# A helical minibinder against an AbiEi antitoxin

This site asks a binder to cover exposed aromatic rings while accommodating the charged and polar groups among them. Burying a ring is generally favorable, but burying a charge without a partner is costly. The target is a Lachnospiraceae transcriptional regulator, the AbiEi antitoxin of a type IV toxin–antitoxin system, and the 90-residue binder meets it with two helices.

Target sequence: MNLYYELLQYPIFSMKEVNALYSSERTARMALGKLLKENMVLKIRNGLYTCLSGENGGPVVNRFQIASVITPSSYVSHHTAFEYYGTADQVFYEVYVGSETRFHDFEFDGYTYHYVKEQMKEGIVFPEFGGGVRITDKERKFKEIFDIRYK

Starting binder: SKLEKQLAKYEAQIAVVVAKMVVVHNKKKKAAKELRAAKEEKKKNPTKAVKAEIKRLHKLLVKLFDQMYVLVDQFEALKAKIDAIEAKLQ

In silico complex, binder last:
Amino acid sequence: MNLYYELLQYPIFSMKEVNALYSSERTARMALGKLLKENMVLKIRNGLYTCLSGENGGPVVNRFQIASVITPSSYVSHHTAFEYYGTADQVFYEVYVGSETRFHDFEFDGYTYHYVKEQMKEGIVFPEFGGGVRITDKERKFKEIFDIRYK
Amino acid sequence: SKLEKQLAKYEAQIAVVVAKMVVVHNKKKKAAKELRAAKEEKKKNPTKAVKAEIKRLHKLLVKLFDQMYVLVDQFEALKAKIDAIEAKLQ
Repeated sequence: MNLYYELLQYPIFSMKEVNALYSSERTARMALGKLLKENMVLKIRNGLYTCLSGENGGPVVNRFQIASVITPSSYVSHHTAFEYYGTADQVFYEVYVGSETRFHDFEFDGYTYHYVKEQMKEGIVFPEFGGGVRITDKERKFKEIFDIRYK
Repeated sequence: SKLEKQLAKYEAQIAVVVAKMVVVHNKKKKAAKELRAAKEEKKKNPTKAVKAEIKRLHKLLVKLFDQMYVLVDQFEALKAKIDAIEAKLQ
């Protein structure tokens, strides 16, 4: 079994996915540790990992995919959702992440992931071809309203 | 005519919501531009004042987006009422 190729099936993974591939958690941690030392896997934050692509040398996932898995409830929100839908005038290296549970802001791959307390009970969606992206629907709706009313 | 009068009322209300959306959208664009500029200034001159301004702008931008979310919900609710009346007028 080649652990790296198994983990490529999970663009972002935790120790849970690695543990499922081995009979002992110690063996799983040692195998992951080898990939980390060999720069085949990167640590996003405590408990969260991604693969490096052999094709471009960067993470196999983008900032929107990362935002969607920081916590069980996390999603792309606010200005970052505007960036995803292509309506932002400004692009900057902050990622706004809505979540029911707090996480400490962290940096990965040149971006700062910024916790925003959950304000919505509904309107969180999974875009087609988003690769696991979870995002607010409100910015898309806003764009549609403006396209209709201000064409 | 009763339905047409109610329709006109909701159309007026939705126009007010859209006008508020324009105001909030312009404020969001300005705040985002200022935030990008402040982050560039931090690279050159990372003073306490610049760091405080970045923190202020993050909070402002979040607040403006939260206001936009309320306005989107208000628009959706009014649109549903308008659609229901228009269906009755067919």

All structures and outcomes here are model predictions, not experimental results. Each variant makes one mutation in the baseline, the best binder so far, and replaces that baseline only if it does better.

## Histidine in place of Tyr69

Judged against the baseline, the His69 variant's predicted hold is far looser. On the binder's second helix, Tyr69 lies against the target's His78, Met120, Lys138 and Glu139, hydrogen-bonding to Glu139 and the His78 backbone. The variant cannot be placed reliably, perhaps because histidine lacks tyrosine's reach.

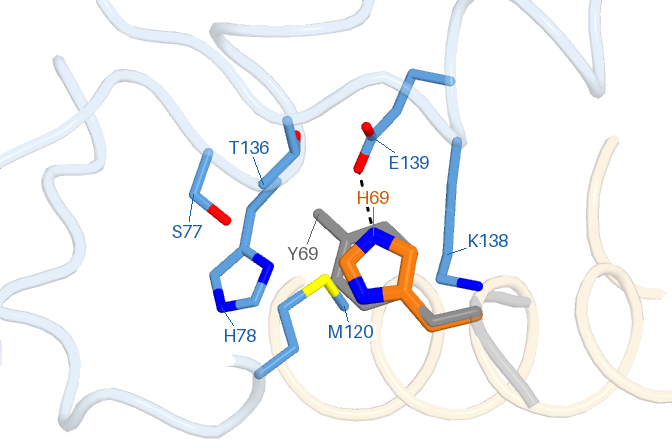
Histidine (orange) in place of Tyr69 (gray), with the target's residues in blue, including His78, Met120, Lys138 and Glu139. Throughout, dashed lines are the polar contacts of just the one model drawn; the description keeps to bonds found in a majority of the models.

## Tyrosine in place of Met68

The Tyr68 variant brings a predicted loss of affinity. Like methionine, tyrosine touches the target's Glu139 and Phe142, and it adds hydrogen bonds to the backbone of Lys138 and Phe142. However, the binder's Met21 loses Phe142 and its Val72 loses Lys141, suggesting that the ring disturbs neighboring packing.

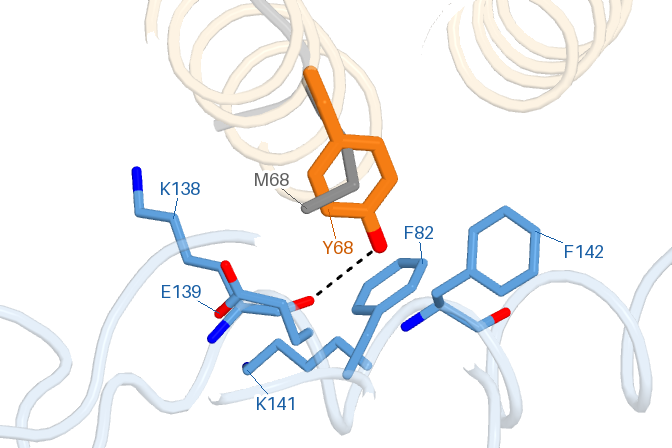
Tyrosine in place of Met68, near the target's Lys138, Glu139 and Phe142.

## Arginine in place of Lys33

With Arg33, predicted binding is essentially unchanged. Either side chain extends from the first helix to the target's Gln90, so the mutation preserves both charge and partner.

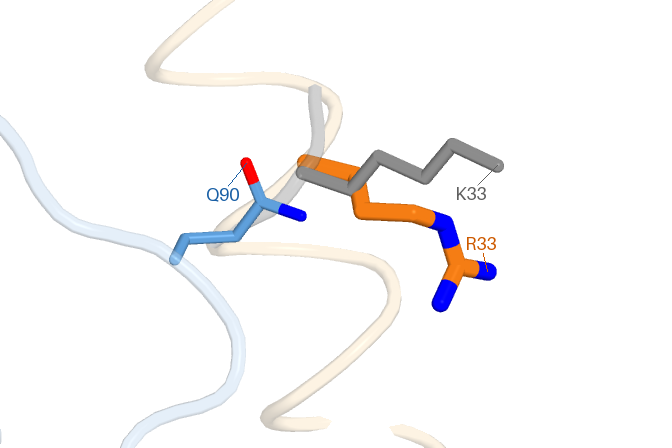
Arginine in place of Lys33, beside the target's Gln90.

## Alanine in place of Val22

The Ala22 variant's modelled grip is neither firmer nor looser. Valine, on the first helix, touches the target's Phe146 and Tyr150, whereas alanine reaches only Phe146. This contact with Tyr150 appears dispensable.

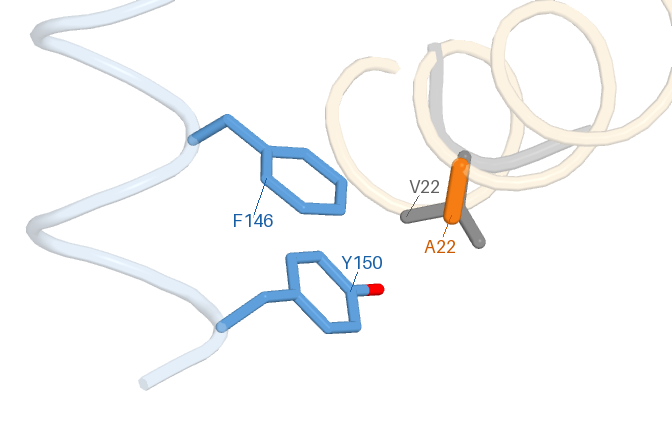
Alanine in place of Val22, near the target's Phe146 and Tyr150.

## Lysine in place of Val72

The Lys72 variant suffers a large predicted loss of affinity. Valine sits on the second helix against the target's Lys141 and Phe142. The variant has no dependable placement, but a long, positive side chain plausibly suits neither that snug space nor the lysine beside it.

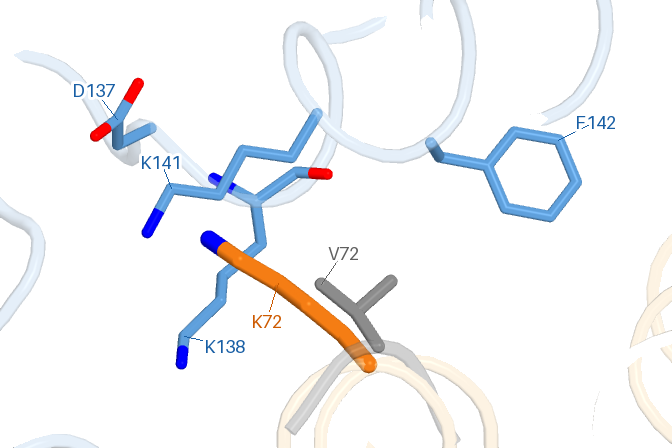
Lysine in place of Val72, laid onto the baseline's pose near the target's Lys138, Lys141 and Phe142.

## Tyrosine in place of Lys39

With Tyr39, computed binding stays about level. The first helix's salt bridge to the target's Glu94 gives way to a hydrogen bond and packing with the same residue. A neutral donor apparently serves as well as a charge.

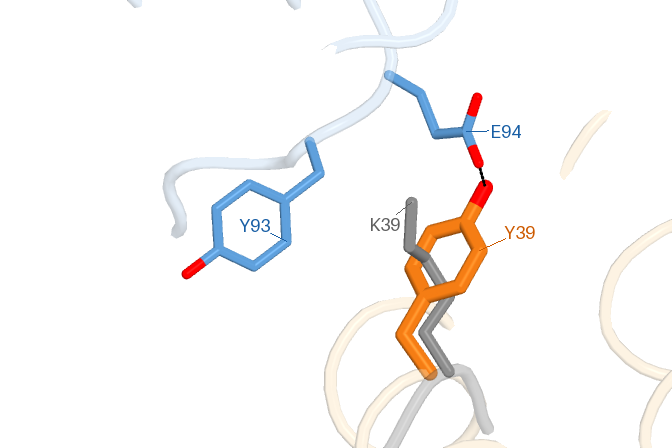
Tyrosine in place of Lys39, near the target's Tyr93 and Glu94.

## Lysine in place of Tyr69

The Lys69 variant's predicted hold is much looser than the baseline's, and its position on the target is uncertain. Lysine could in principle pair with the target's Glu139, but like histidine it probably cannot reproduce tyrosine's combination of broad ring and well-placed hydroxyl.

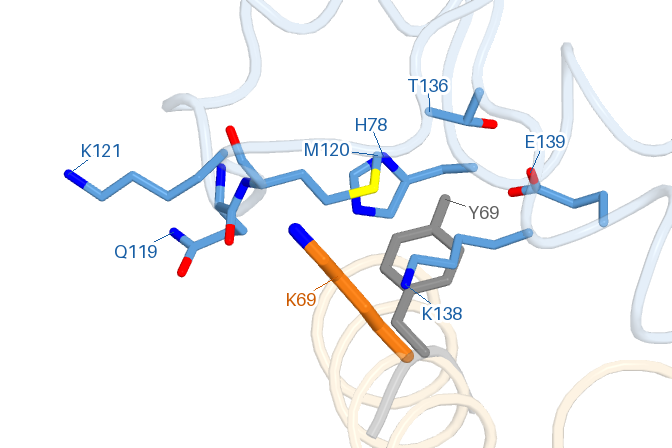
Lysine in place of Tyr69, laid onto the baseline's pose near the target's His78, Met120, Lys138 and Glu139.

## Methionine in place of His58

The Met58 variant roughly matches the baseline in predicted affinity. Histidine, on the second helix, touches the target's strand residues Glu94 and Tyr96 and hydrogen-bonds to the latter. Methionine keeps Glu94 and trades Tyr96 for His114, so new packing may offset the lost bond.

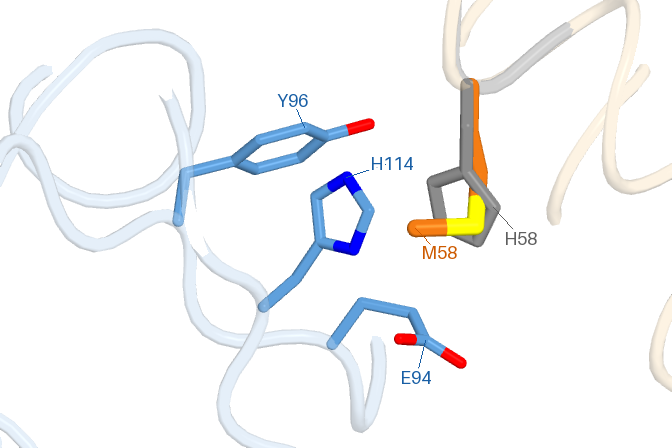
Methionine in place of His58, near the target's Glu94, Tyr96 and His114.

## Glutamine in place of Glu76

With Gln76, predicted binding deteriorates sharply, and no trustworthy complex emerges. Glutamate lies on the second helix against the target's Lys141. Glutamine has nearly the same shape, which points to the lost negative charge, although that contact alone hardly explains so large an effect.

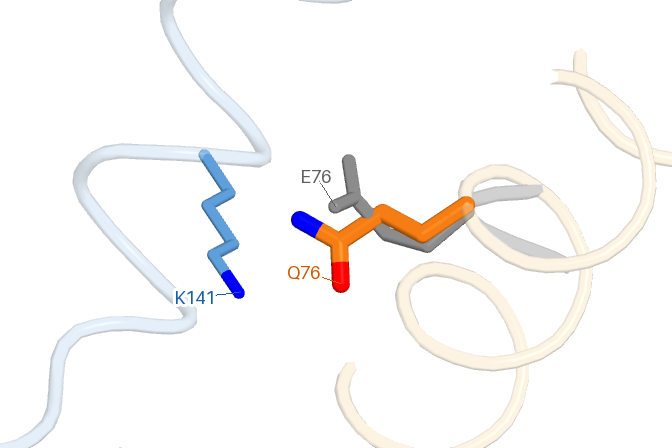
Glutamine in place of Glu76, laid onto the baseline's pose beside the target's Lys141.

## Asparagine in place of His58

The Asn58 variant's modelled hold is firmer, and it becomes the baseline. Asparagine keeps histidine's hydrogen bond to the target's Tyr96 and adds one to His114, while the binder's Leu61 gains contact with Phe92. A compact amide seems able to bridge polar partners in a way that methionine cannot.

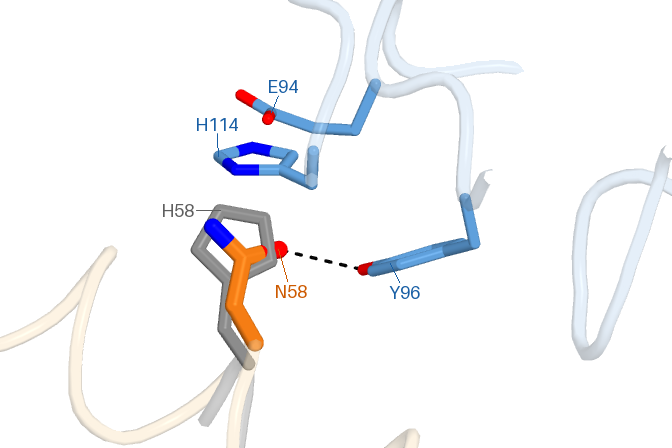
Asparagine in place of His58, near the target's Glu94, Tyr96 and His114.

## Arginine in place of Lys28

The Arg28 variant gains predicted affinity and is carried forward. In the baseline, this first-helix lysine only grazes the target's Glu139 and Phe142. Arginine lies against His79 and Phe82, hydrogen-bonds to His79 and forms a salt bridge with Asp89. The charge is unchanged, so the benefit probably comes from its broad guanidinium group engaging several partners.

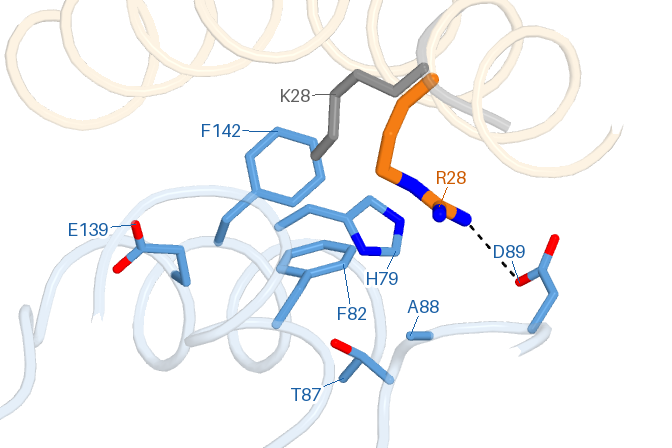
Arginine in place of Lys28, among the target's His79, Phe82, Asp89, Glu139 and Phe142.

## Arginine in place of Met68

With Arg68, predicted binding deteriorates greatly. Arginine keeps methionine's contact with the target's Phe142 and adds a salt bridge to Glu139, but the binder's Arg28 and Ala32 lose His79. As with tyrosine here, a larger, more polar side chain seems to gain local bonds at its neighbors' expense.

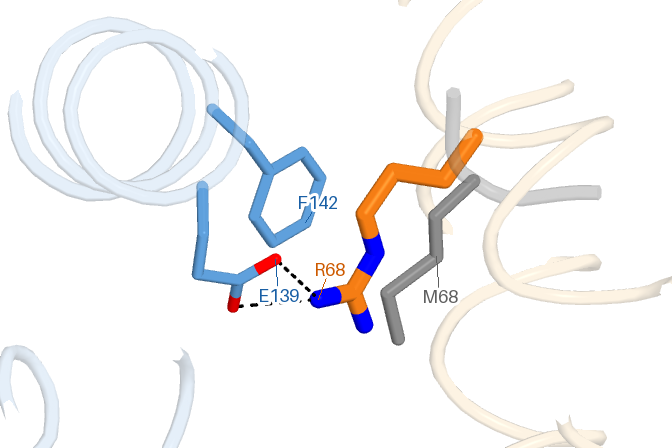
Arginine in place of Met68, near the target's Glu139 and Phe142.

## Tyrosine in place of Leu61

The Tyr61 variant's computed grip is far looser. Leucine, on the second helix, rests against the target's Phe92 and Tyr96. Tyrosine gives up Tyr96 and hydrogen-bonds to His79, which the binder's Arg28 and Ala32 no longer reach. It may be displacing a more useful interaction.

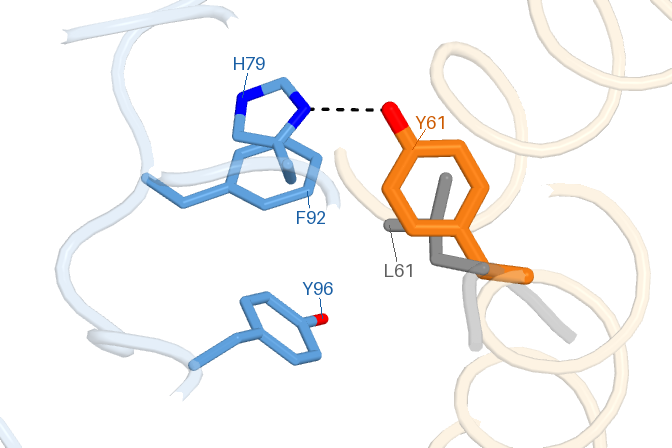
Tyrosine in place of Leu61, among the target's His79, Phe92 and Tyr96.

## Phenylalanine in place of Arg36

The Phe36 variant shows a predicted affinity gain and becomes the baseline. Both side chains reach from the first helix to the target's loop residues Gln90 and Phe92, though only arginine hydrogen-bonds to the Val91 backbone. A nonpolar ring beside Phe92 may outweigh that bond, and the binder's Leu61 also gains contact with His79.

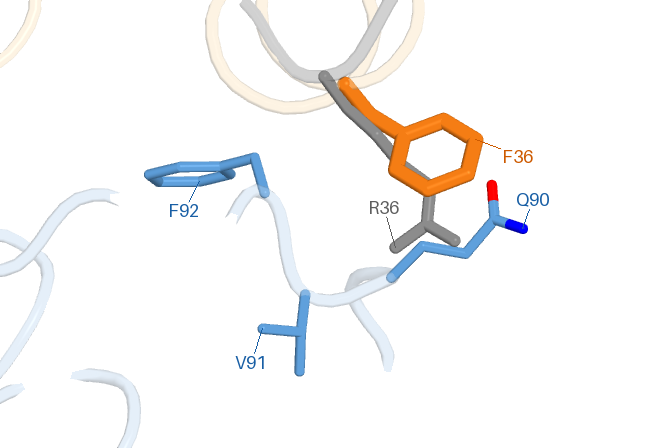
Phenylalanine in place of Arg36, beside the target's Gln90, Val91 and Phe92.

## Phenylalanine in place of Leu35

With Phe35, predicted binding deteriorates. The ring keeps leucine's contact with the target's Phe92 and extends to Glu94. Farther back along the first helix, the binder's Arg28 leaves His79 and Asp89 for Glu139, suggesting that the added bulk shifts the fit.

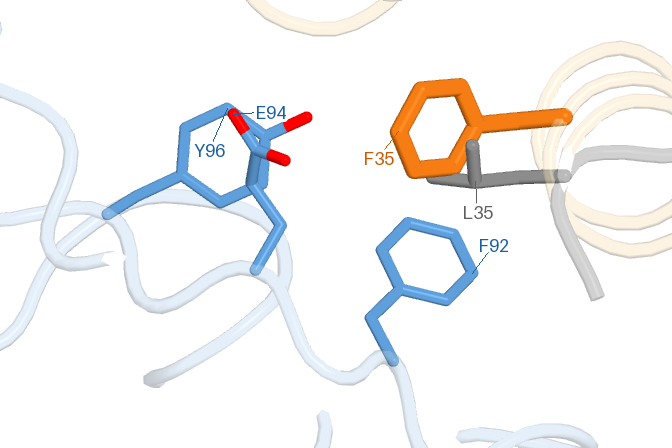
Phenylalanine in place of Leu35, near the target's Phe92, Glu94 and Tyr96.

## Glutamine in place of Asp73

The Gln73 variant's predicted hold is looser. Aspartate forms a salt bridge from the second helix to the target's Lys138, while glutamine finds no lasting partner. The binder's Tyr69 also loses His78, so the bridge may help seat this stretch of helix.

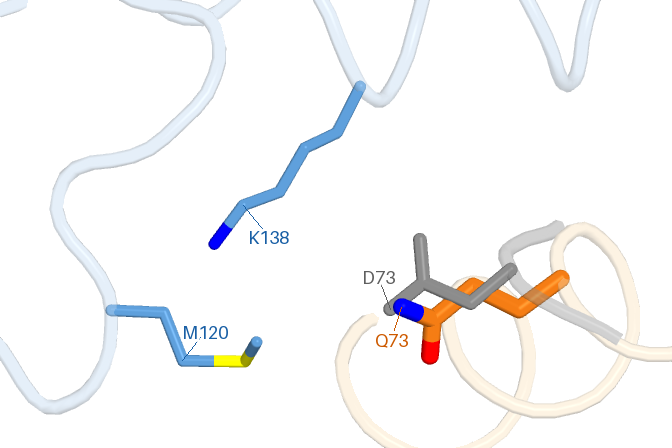
Glutamine in place of Asp73, near the target's Met120 and Lys138.

## The resulting design

The best design carries asparagine in place of His58, arginine in place of Lys28 and phenylalanine in place of Arg36. It is predicted to bind far better than the starting design, with a confidently modelled interface.

Final binder: SKLEKQLAKYEAQIAVVVAKMVVVHNKRKKAAKELFAAKEEKKKNPTKAVKAEIKRLNKLLVKLFDQMYVLVDQFEALKAKIDAIEAKLQ

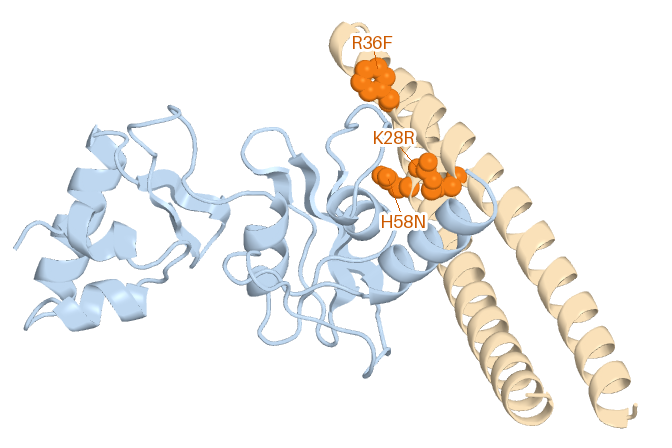
The final complex, with the target in pale blue, the binder in pale orange and the mutated side chains as orange spheres.

## What this target wants from a binder

On the binder's second helix, the predictions favor Tyr69 between the target's His78 and Glu139, nonpolar Met68 and Val72 against Phe142, and acidic Asp73 and Glu76 facing Lys138 and Lys141. They also favor Leu61 against Phe92 and Tyr96, and a small amide at 58 bonding to Tyr96 and His114.

On the first helix, they favor Arg28 linking the target's His79 and Asp89, with Leu35 and Phe36 covering Phe92. Binder positions 22, 33 and 39 tolerate the substitutions tried. The binder's Met21, His25 and Phe65 also meet the target's aromatic rings, but their importance is untested.

The predictions argue against replacing Tyr69, neutralizing Asp73 or Glu76, placing a positive charge at 68 or 72, or adding rings at 35, 61 or 68. A new hydrogen bond or salt bridge should always be weighed against what neighboring residues lose.